Designing a minibinder against AlpA

Our target was the prophage CP4-57 regulatory protein, AlpA, from Gammaproteobacteria.

Target sequence: MKYYEFTLVAKGIEEYQDPIVEIGDDLIDAGVDDCIVVMRNNAVLLDFDRESISYMEATLSAIKQIEKITKLVVISIDAGQYIGLSDAAELSDMTRSALSKYSTGRRGDGTFPCPYLRVSGKTPLYDWAEVSEWLSSKRIIENELAQNARITSKINTSLKIRNRNELEEIKSITNQLLAS

Starting binder sequence: MVKTSEELKEEFEKAIENGGSLILDYDGVIVGIGLDEDGDLEAKIIGRDPDSSNEKTEEKAIRFAKLVIKRLKLADSDEKILLPNSKLKVLLN

This is the structural model for those sequences.
């Protein structure tokens, strides 16, 4: 058993008259004692420090618990997914300069992941799970950091597509892409 | 208890200016949040309700205080913060 820190992002404050008080009452009534509730604009952030057997169990149990005891809908784990190299440096405890050298092939073996979005822009965005897995494969960061990044990516994808209509549309598009 | 991030920061700054601490009452475990000798935020157990504290509750109280410290460092004036399982107050030394 270990403790896992993570932040959930949720929506649905419009279902409440006094959201932060009522959400707080839901948490107190359920005995949830391992999170802080933060409200910013129309979003709710839930900072957890959860004891669990794994990162996946910690995050999934927290998501299910919140959705069972509140009117909120969890939309993501706030841990980065498509990010610039500055954010990647912060998440990996590296300098931006070091990551930039890896990204251009000036350091390492030239196999650093390519950017995913805004490729022509000043700050191209990378898939953090891919970057962290690459860094782990080169023994630059701990394997657990990369494993958790990939788990976060999978959970966030699942949260986005769990609506039945969305899932069926995604399956149809995927089948077309796989057809040759 | 509900506070804005700015209110929480202001209470903490007043506590430090007066030589005190920000105090959390987490299930009867009293945790003080203040500056260590290097000027970094730290959490220490400074008291406990003998009827409600045990080793597990003390561990959870310290960990919860560390979440509060982390949020204080990230604080933005537009955020509202709720500490559902604790009471927050300023304690002067």

All structures, and all judgments of whether binding rose, fell or held steady, were computed rather than measured.

The first design carried two replacements in the binder's second helix, K56->N and L67->F, and modeling suggested that it lost affinity. K56 had hydrogen-bonded to target Y3 and paired with target E51, whereas the shorter, uncharged asparagine held neither. F67 kept the leucine's contacts with target I36, F48 and D49 and added E5 and D47. The lost polar links may have outweighed the extra packing, although the effects could not be separated. The starting binder remained the template, our best design so far.

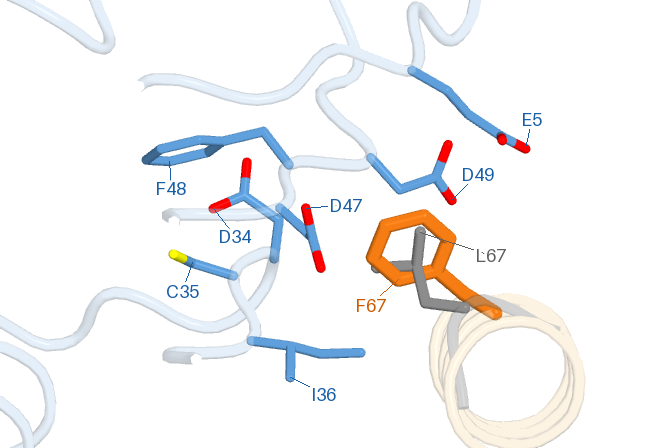
Binder L67->F near target I36, F48 and D49, with the old side chain gray, the new one orange and target residues blue. The close-ups each come from a single predicted structure, whose polar contacts are dashed; the text goes by what most predictions agree on, which may be fewer bonds.

For predicted binding, L67->P alone was severely detrimental. Proline still touched target I36 but no longer reached F48 or D49, and binder K70 lost its salt bridge to target E5. Proline cannot donate a backbone hydrogen bond, so it probably disturbed the helix as well as covering less surface.

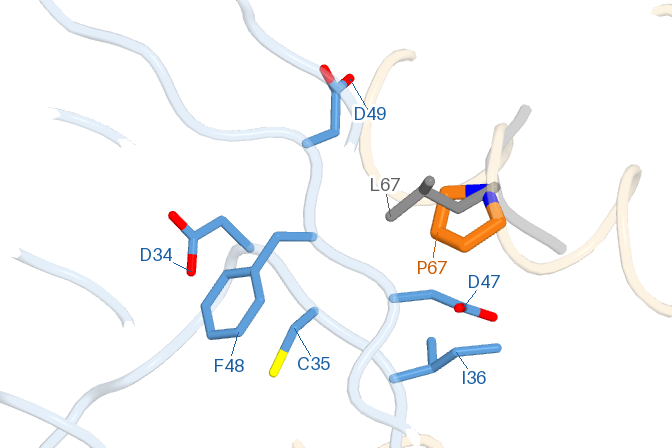
Binder L67->P beside target I36, F48 and D49.

Our calculations indicated that F64->L together with K80->P disfavored complex formation. In the helix, binder residue 64 moved its contact from target I36 to D34. In the binder's fifth strand, K80 had made a backbone hydrogen bond with target M39, and proline merely rested against that residue. Either poorer hydrophobic packing or interrupted strand pairing could have been responsible.

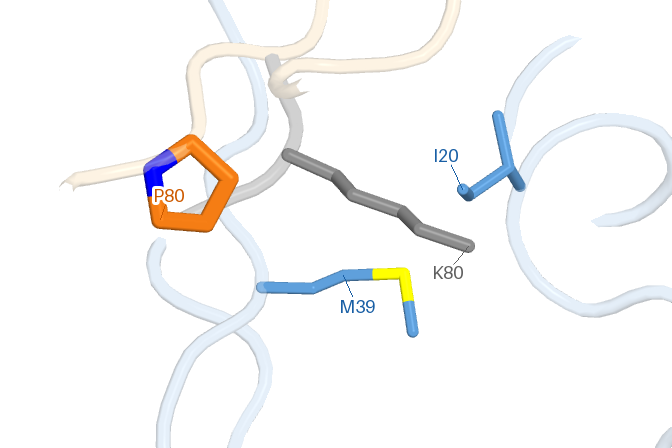
Binder K80->P with target I20 and M39.

As for R71->I combined with K80->E, the binder was predicted to hold the target far more loosely. From the helix, R71 had lain against target V38 and formed a salt bridge with D47, while isoleucine reached only I36. Binder E80 preserved the backbone bond to target M39 and touched I20. Losing the link to D47 was a plausible cause, but the charge reversal at position 80 may also have mattered.

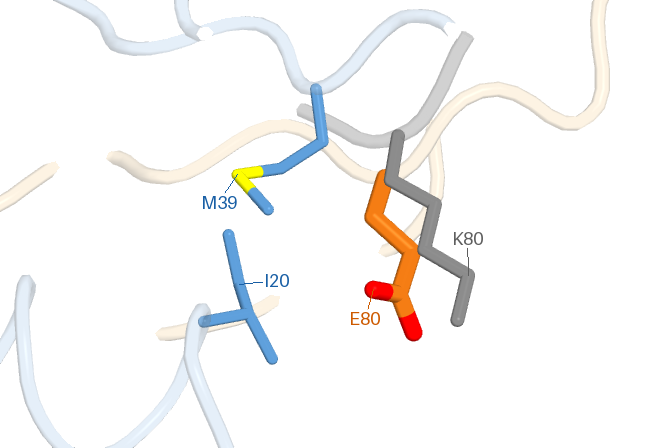
Binder K80->E with target I20 and M39.

Modeling suggested that, upon F64->L and D76->E, the binder lost affinity. L64 only grazed target residues D33 through I36, where phenylalanine had packed against I36. In a binder loop, E76 touched target R40 without the salt bridge that aspartate had made. F64->L had now appeared in two weaker designs, which cast suspicion on it without isolating it.

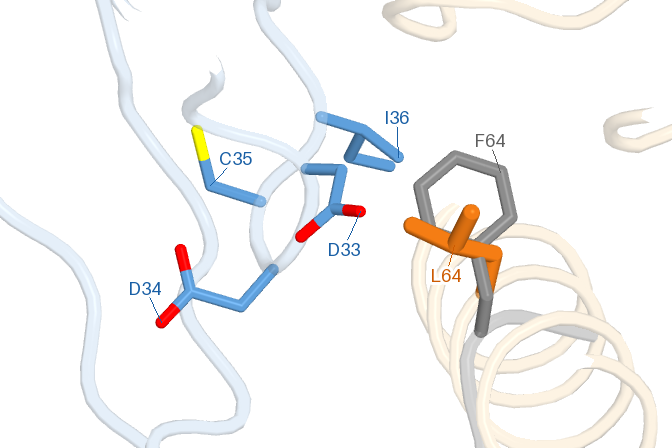
Binder F64->L near target D33, D34, C35 and I36.

For predicted binding, the pair E79->D and K80->Q was beneficial. In the loop before the fifth strand, binder D79 kept the glutamate's packing against target V38 and R40 and its salt bridge to R40. Binder Q80 kept the backbone bond to target M39. These essentially unchanged contacts did not explain the gain, and neither replacement could be credited alone. Both went forward in the new template.

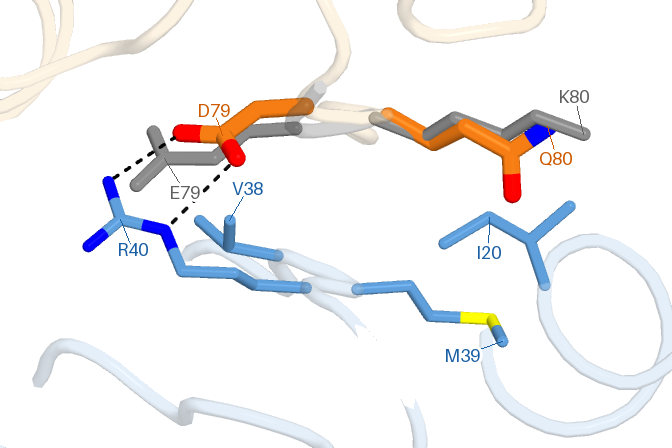
Binder E79->D and K80->Q with target I20, V38, M39 and R40.

Our calculations indicated that L82->N, in that same strand, favored complex formation. Leucine had packed against I20 and G24 on a target helix. Asparagine gave up G24, but still touched I20 and added a hydrogen bond to its backbone, while the strand pairing with target V37 survived. Binder V2 also picked up target V21, and binder Q80 reached I20. A small amide apparently suited a site where target backbone was available for bonding. This design became the template.

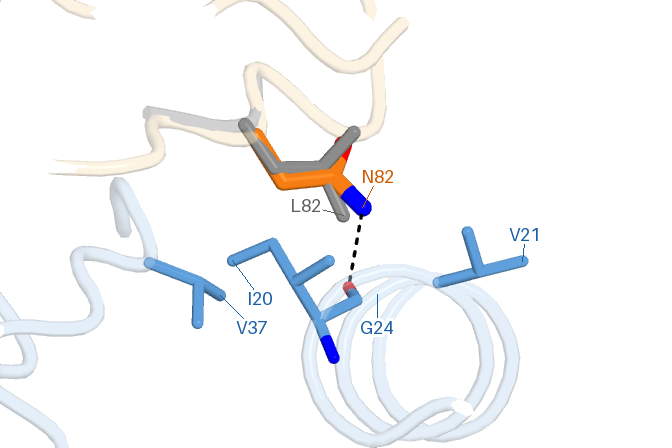
Binder L82->N among target I20, V21, G24 and V37.

With D76->Q and P84->L, both in loops, the binder was expected to bind more loosely. Q76 let go of target R40, and L84 lost the proline's contacts with target L27 and I28. The whole binder shifted on the target. Proline may have held its loop in a shape that fitted those hydrophobic residues, though this design alone could not apportion the loss.

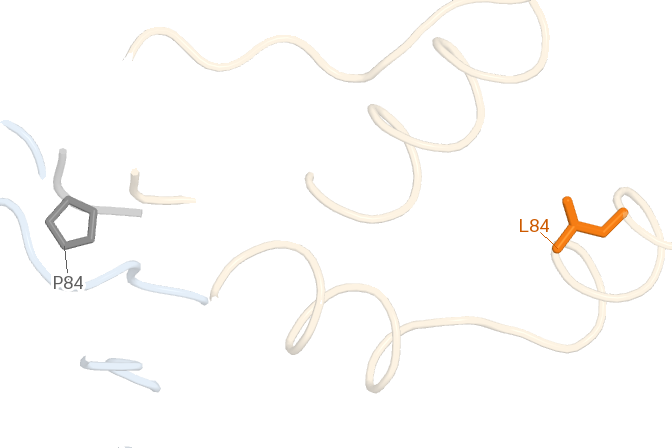
Binder P84->L, with the old binder laid onto the new pose and no target residue close enough to draw.

Modeling suggested that the binder retained its affinity upon E59->Y. This helix glutamate had both packed against target Y3 and hydrogen-bonded to it, and tyrosine kept only the packing. The bond seemed dispensable, or was perhaps offset by a new salt bridge between binder R63 and target E5. The template stayed as it was.

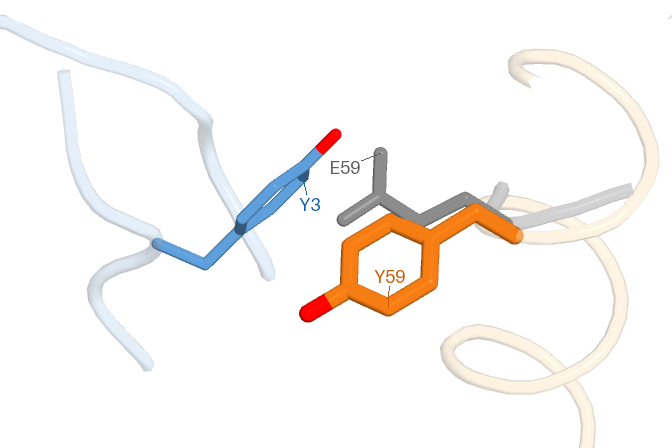
Binder E59->Y next to target Y3.

For computed binding, V2->I in the binder's first strand was neutral. Valine and isoleucine both rested against target I20 and V21. Either branched hydrophobic side chain appeared to serve this patch, and the extra carbon found no new partner. The template kept valine.

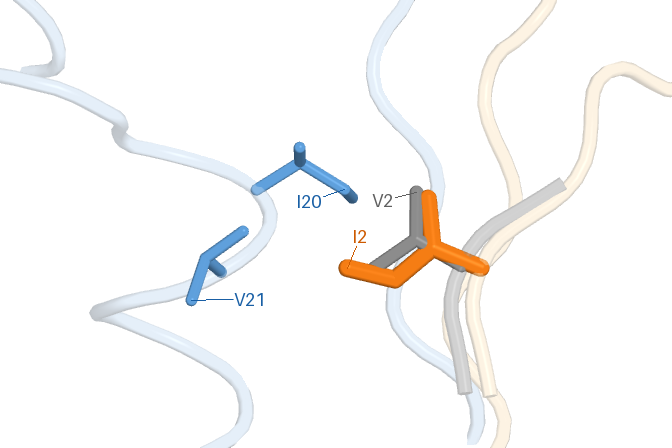
Binder V2->I beside target I20 and V21.

Our calculations indicated that D76->E, now on its own, neither favored nor disfavored the complex. Glutamate reproduced the aspartate's packing and salt bridge with target R40, whose flexible side chain could presumably accommodate either length. It was not carried forward. The result pointed further toward F64->L as the trouble in their earlier pairing, although the template had since changed.

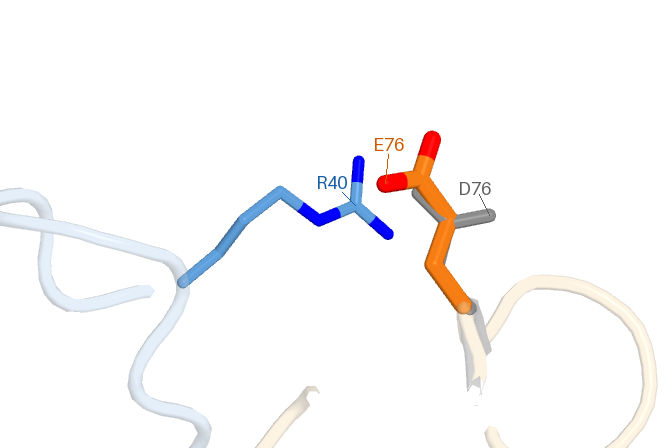
Binder D76->E with target R40.

Turning to R71->V, the prediction was looser binding. Like isoleucine before it, valine touched only target I36, giving up the arginine's packing on V38 and salt bridge with D47. Farther away, binder V2 lost target I20 and V21. Since this replacement stood alone, it suggested that a short hydrophobic side chain lacked the reach or polar group needed here.

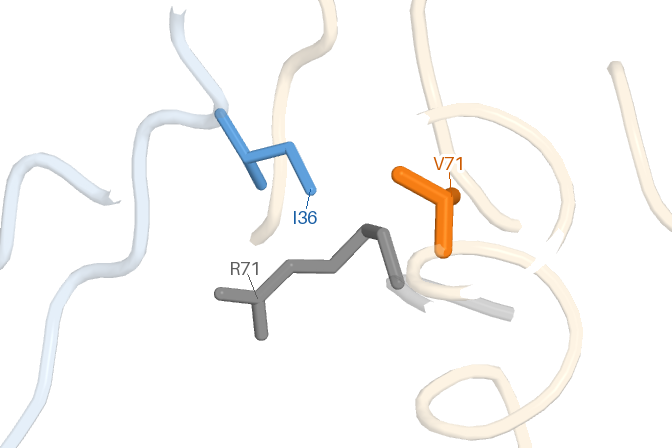
Binder R71->V near target I36, with the old binder laid onto the new pose.

Upon L22->A and D76->Q, modeling suggested that affinity was preserved. Binder position 22, in the second strand, had no lasting contact with the target in either form. Q76 still lay against target R40, but without a salt bridge. The charge at 76 therefore looked optional, perhaps because binder D79 also paired with R40, and P84->L became the likelier cause of the earlier shifted, weaker complex. Neither replacement entered the template.

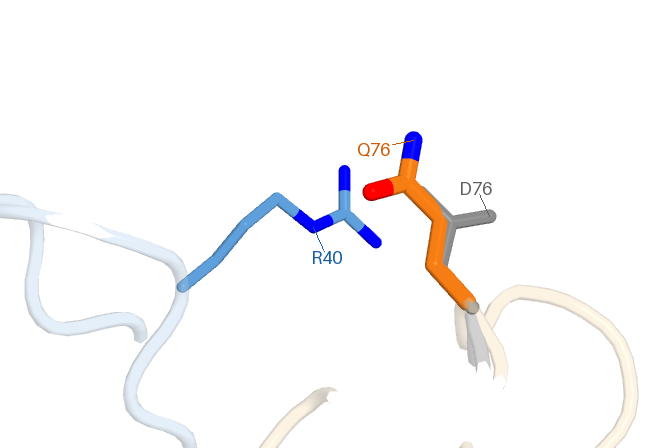
Binder D76->Q with target R40.

For predicted binding, R71->W was neutral. Tryptophan gave up the salt bridge to target D47 but hydrogen-bonded to it instead, and spread across target I36, V38 and L45. Binder K70 also formed a salt bridge with D47. Unlike valine, this large side chain kept both V38 and D47 engaged, which may be why it was tolerated. Arginine stayed in the template.

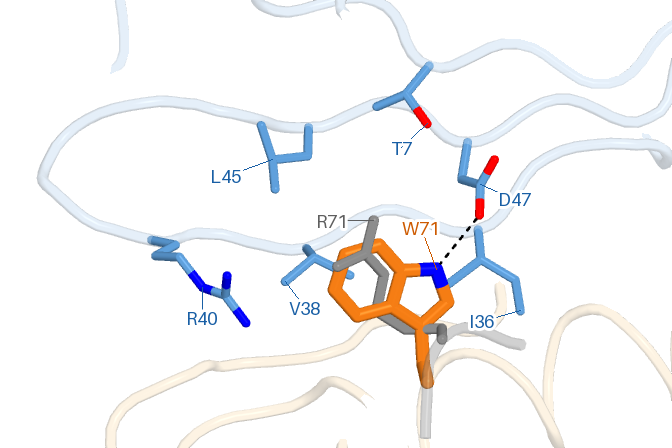
Binder R71->W among target I36, V38, L45 and D47.

Our calculations indicated that K60->H with R71->K, both in the second helix, strongly disfavored complex formation. Histidine lost the salt bridge from position 60 to target D33 and only brushed target Y3 and E51. Binder Y26 also lost its hydrogen bond to the D33 backbone. K71, in contrast, still touched target V38 and paired with D47. The contacts made K60->H the stronger suspect, but did not clear the lysine at 71.

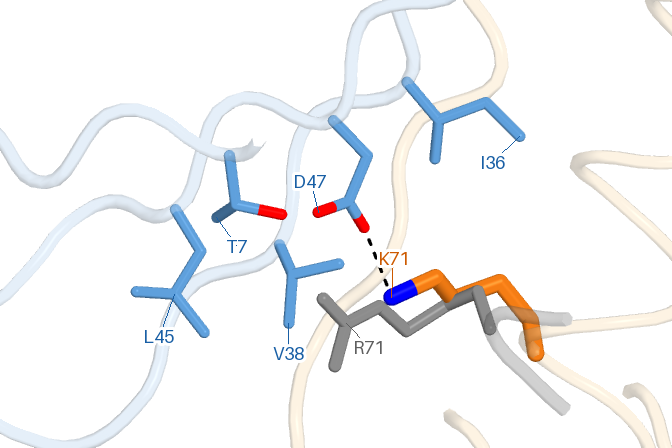
Binder R71->K near target I36, V38 and D47.

As for I81->V, in the fifth strand, the binder was predicted to bind more loosely. Both side chains made only glancing contact with target I20, I36, V37 and V38, so the contacts offered no clear explanation. Isoleucine may have helped support the strand within the binder's own fold.

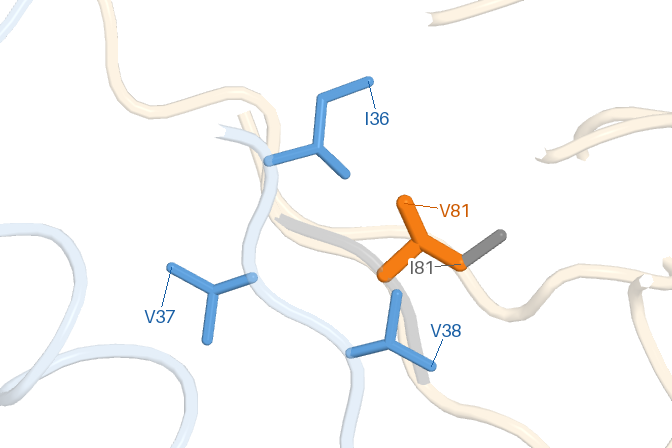
Binder I81->V near target I36, V37 and V38.

The best design overall was thus the template carrying E79->D, K80->Q and L82->N. It was predicted to bind better than the starting binder, and its interface was modeled with confidence.

Final binder sequence: MVKTSEELKEEFEKAIENGGSLILDYDGVIVGIGLDEDGDLEAKIIGRDPDSSNEKTEEKAIRFAKLVIKRLKLADSDDQINLPNSKLKVLLN

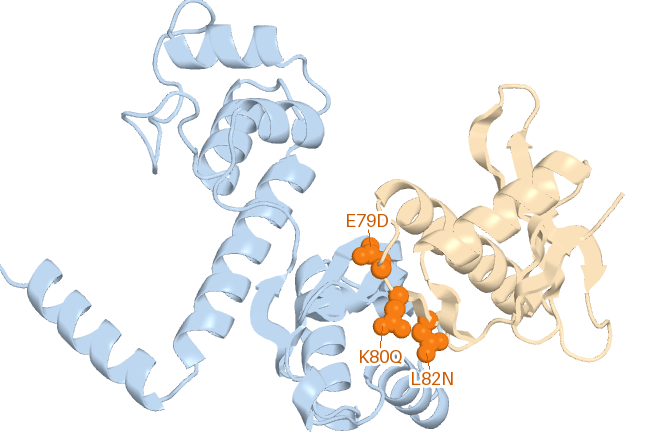
The whole final complex, with the target pale blue, the binder pale orange and side chains that differ from the start as orange spheres.

So what did AlpA want from a binder? The predictions favored a strand that paired with the backbone of target V37 and M39. On the binder, that meant glutamine at 80, isoleucine at 81 and an asparagine at 82 that bonded to the backbone of target I20. On either side, the best design had an aspartate at 79 facing target R40 and a proline at 84 against target L27 and I28.

The predictions also favored a helix with a hydrophobic center, binder F64 and L67 over target I36, flanked by polar contacts: binder K56 with target Y3 and E51, and binder K60 with target D33. Position 71 did best with arginine or tryptophan, each able to cover target V38 and bond to D47. Binder positions 2, 59 and 76 were more forgiving. The things to avoid were short hydrophobic residues at 71, valine at 81 and proline at 67 and, on the less certain evidence of paired replacements, proline at 80 or the loss of K56, K60, F64 or P84.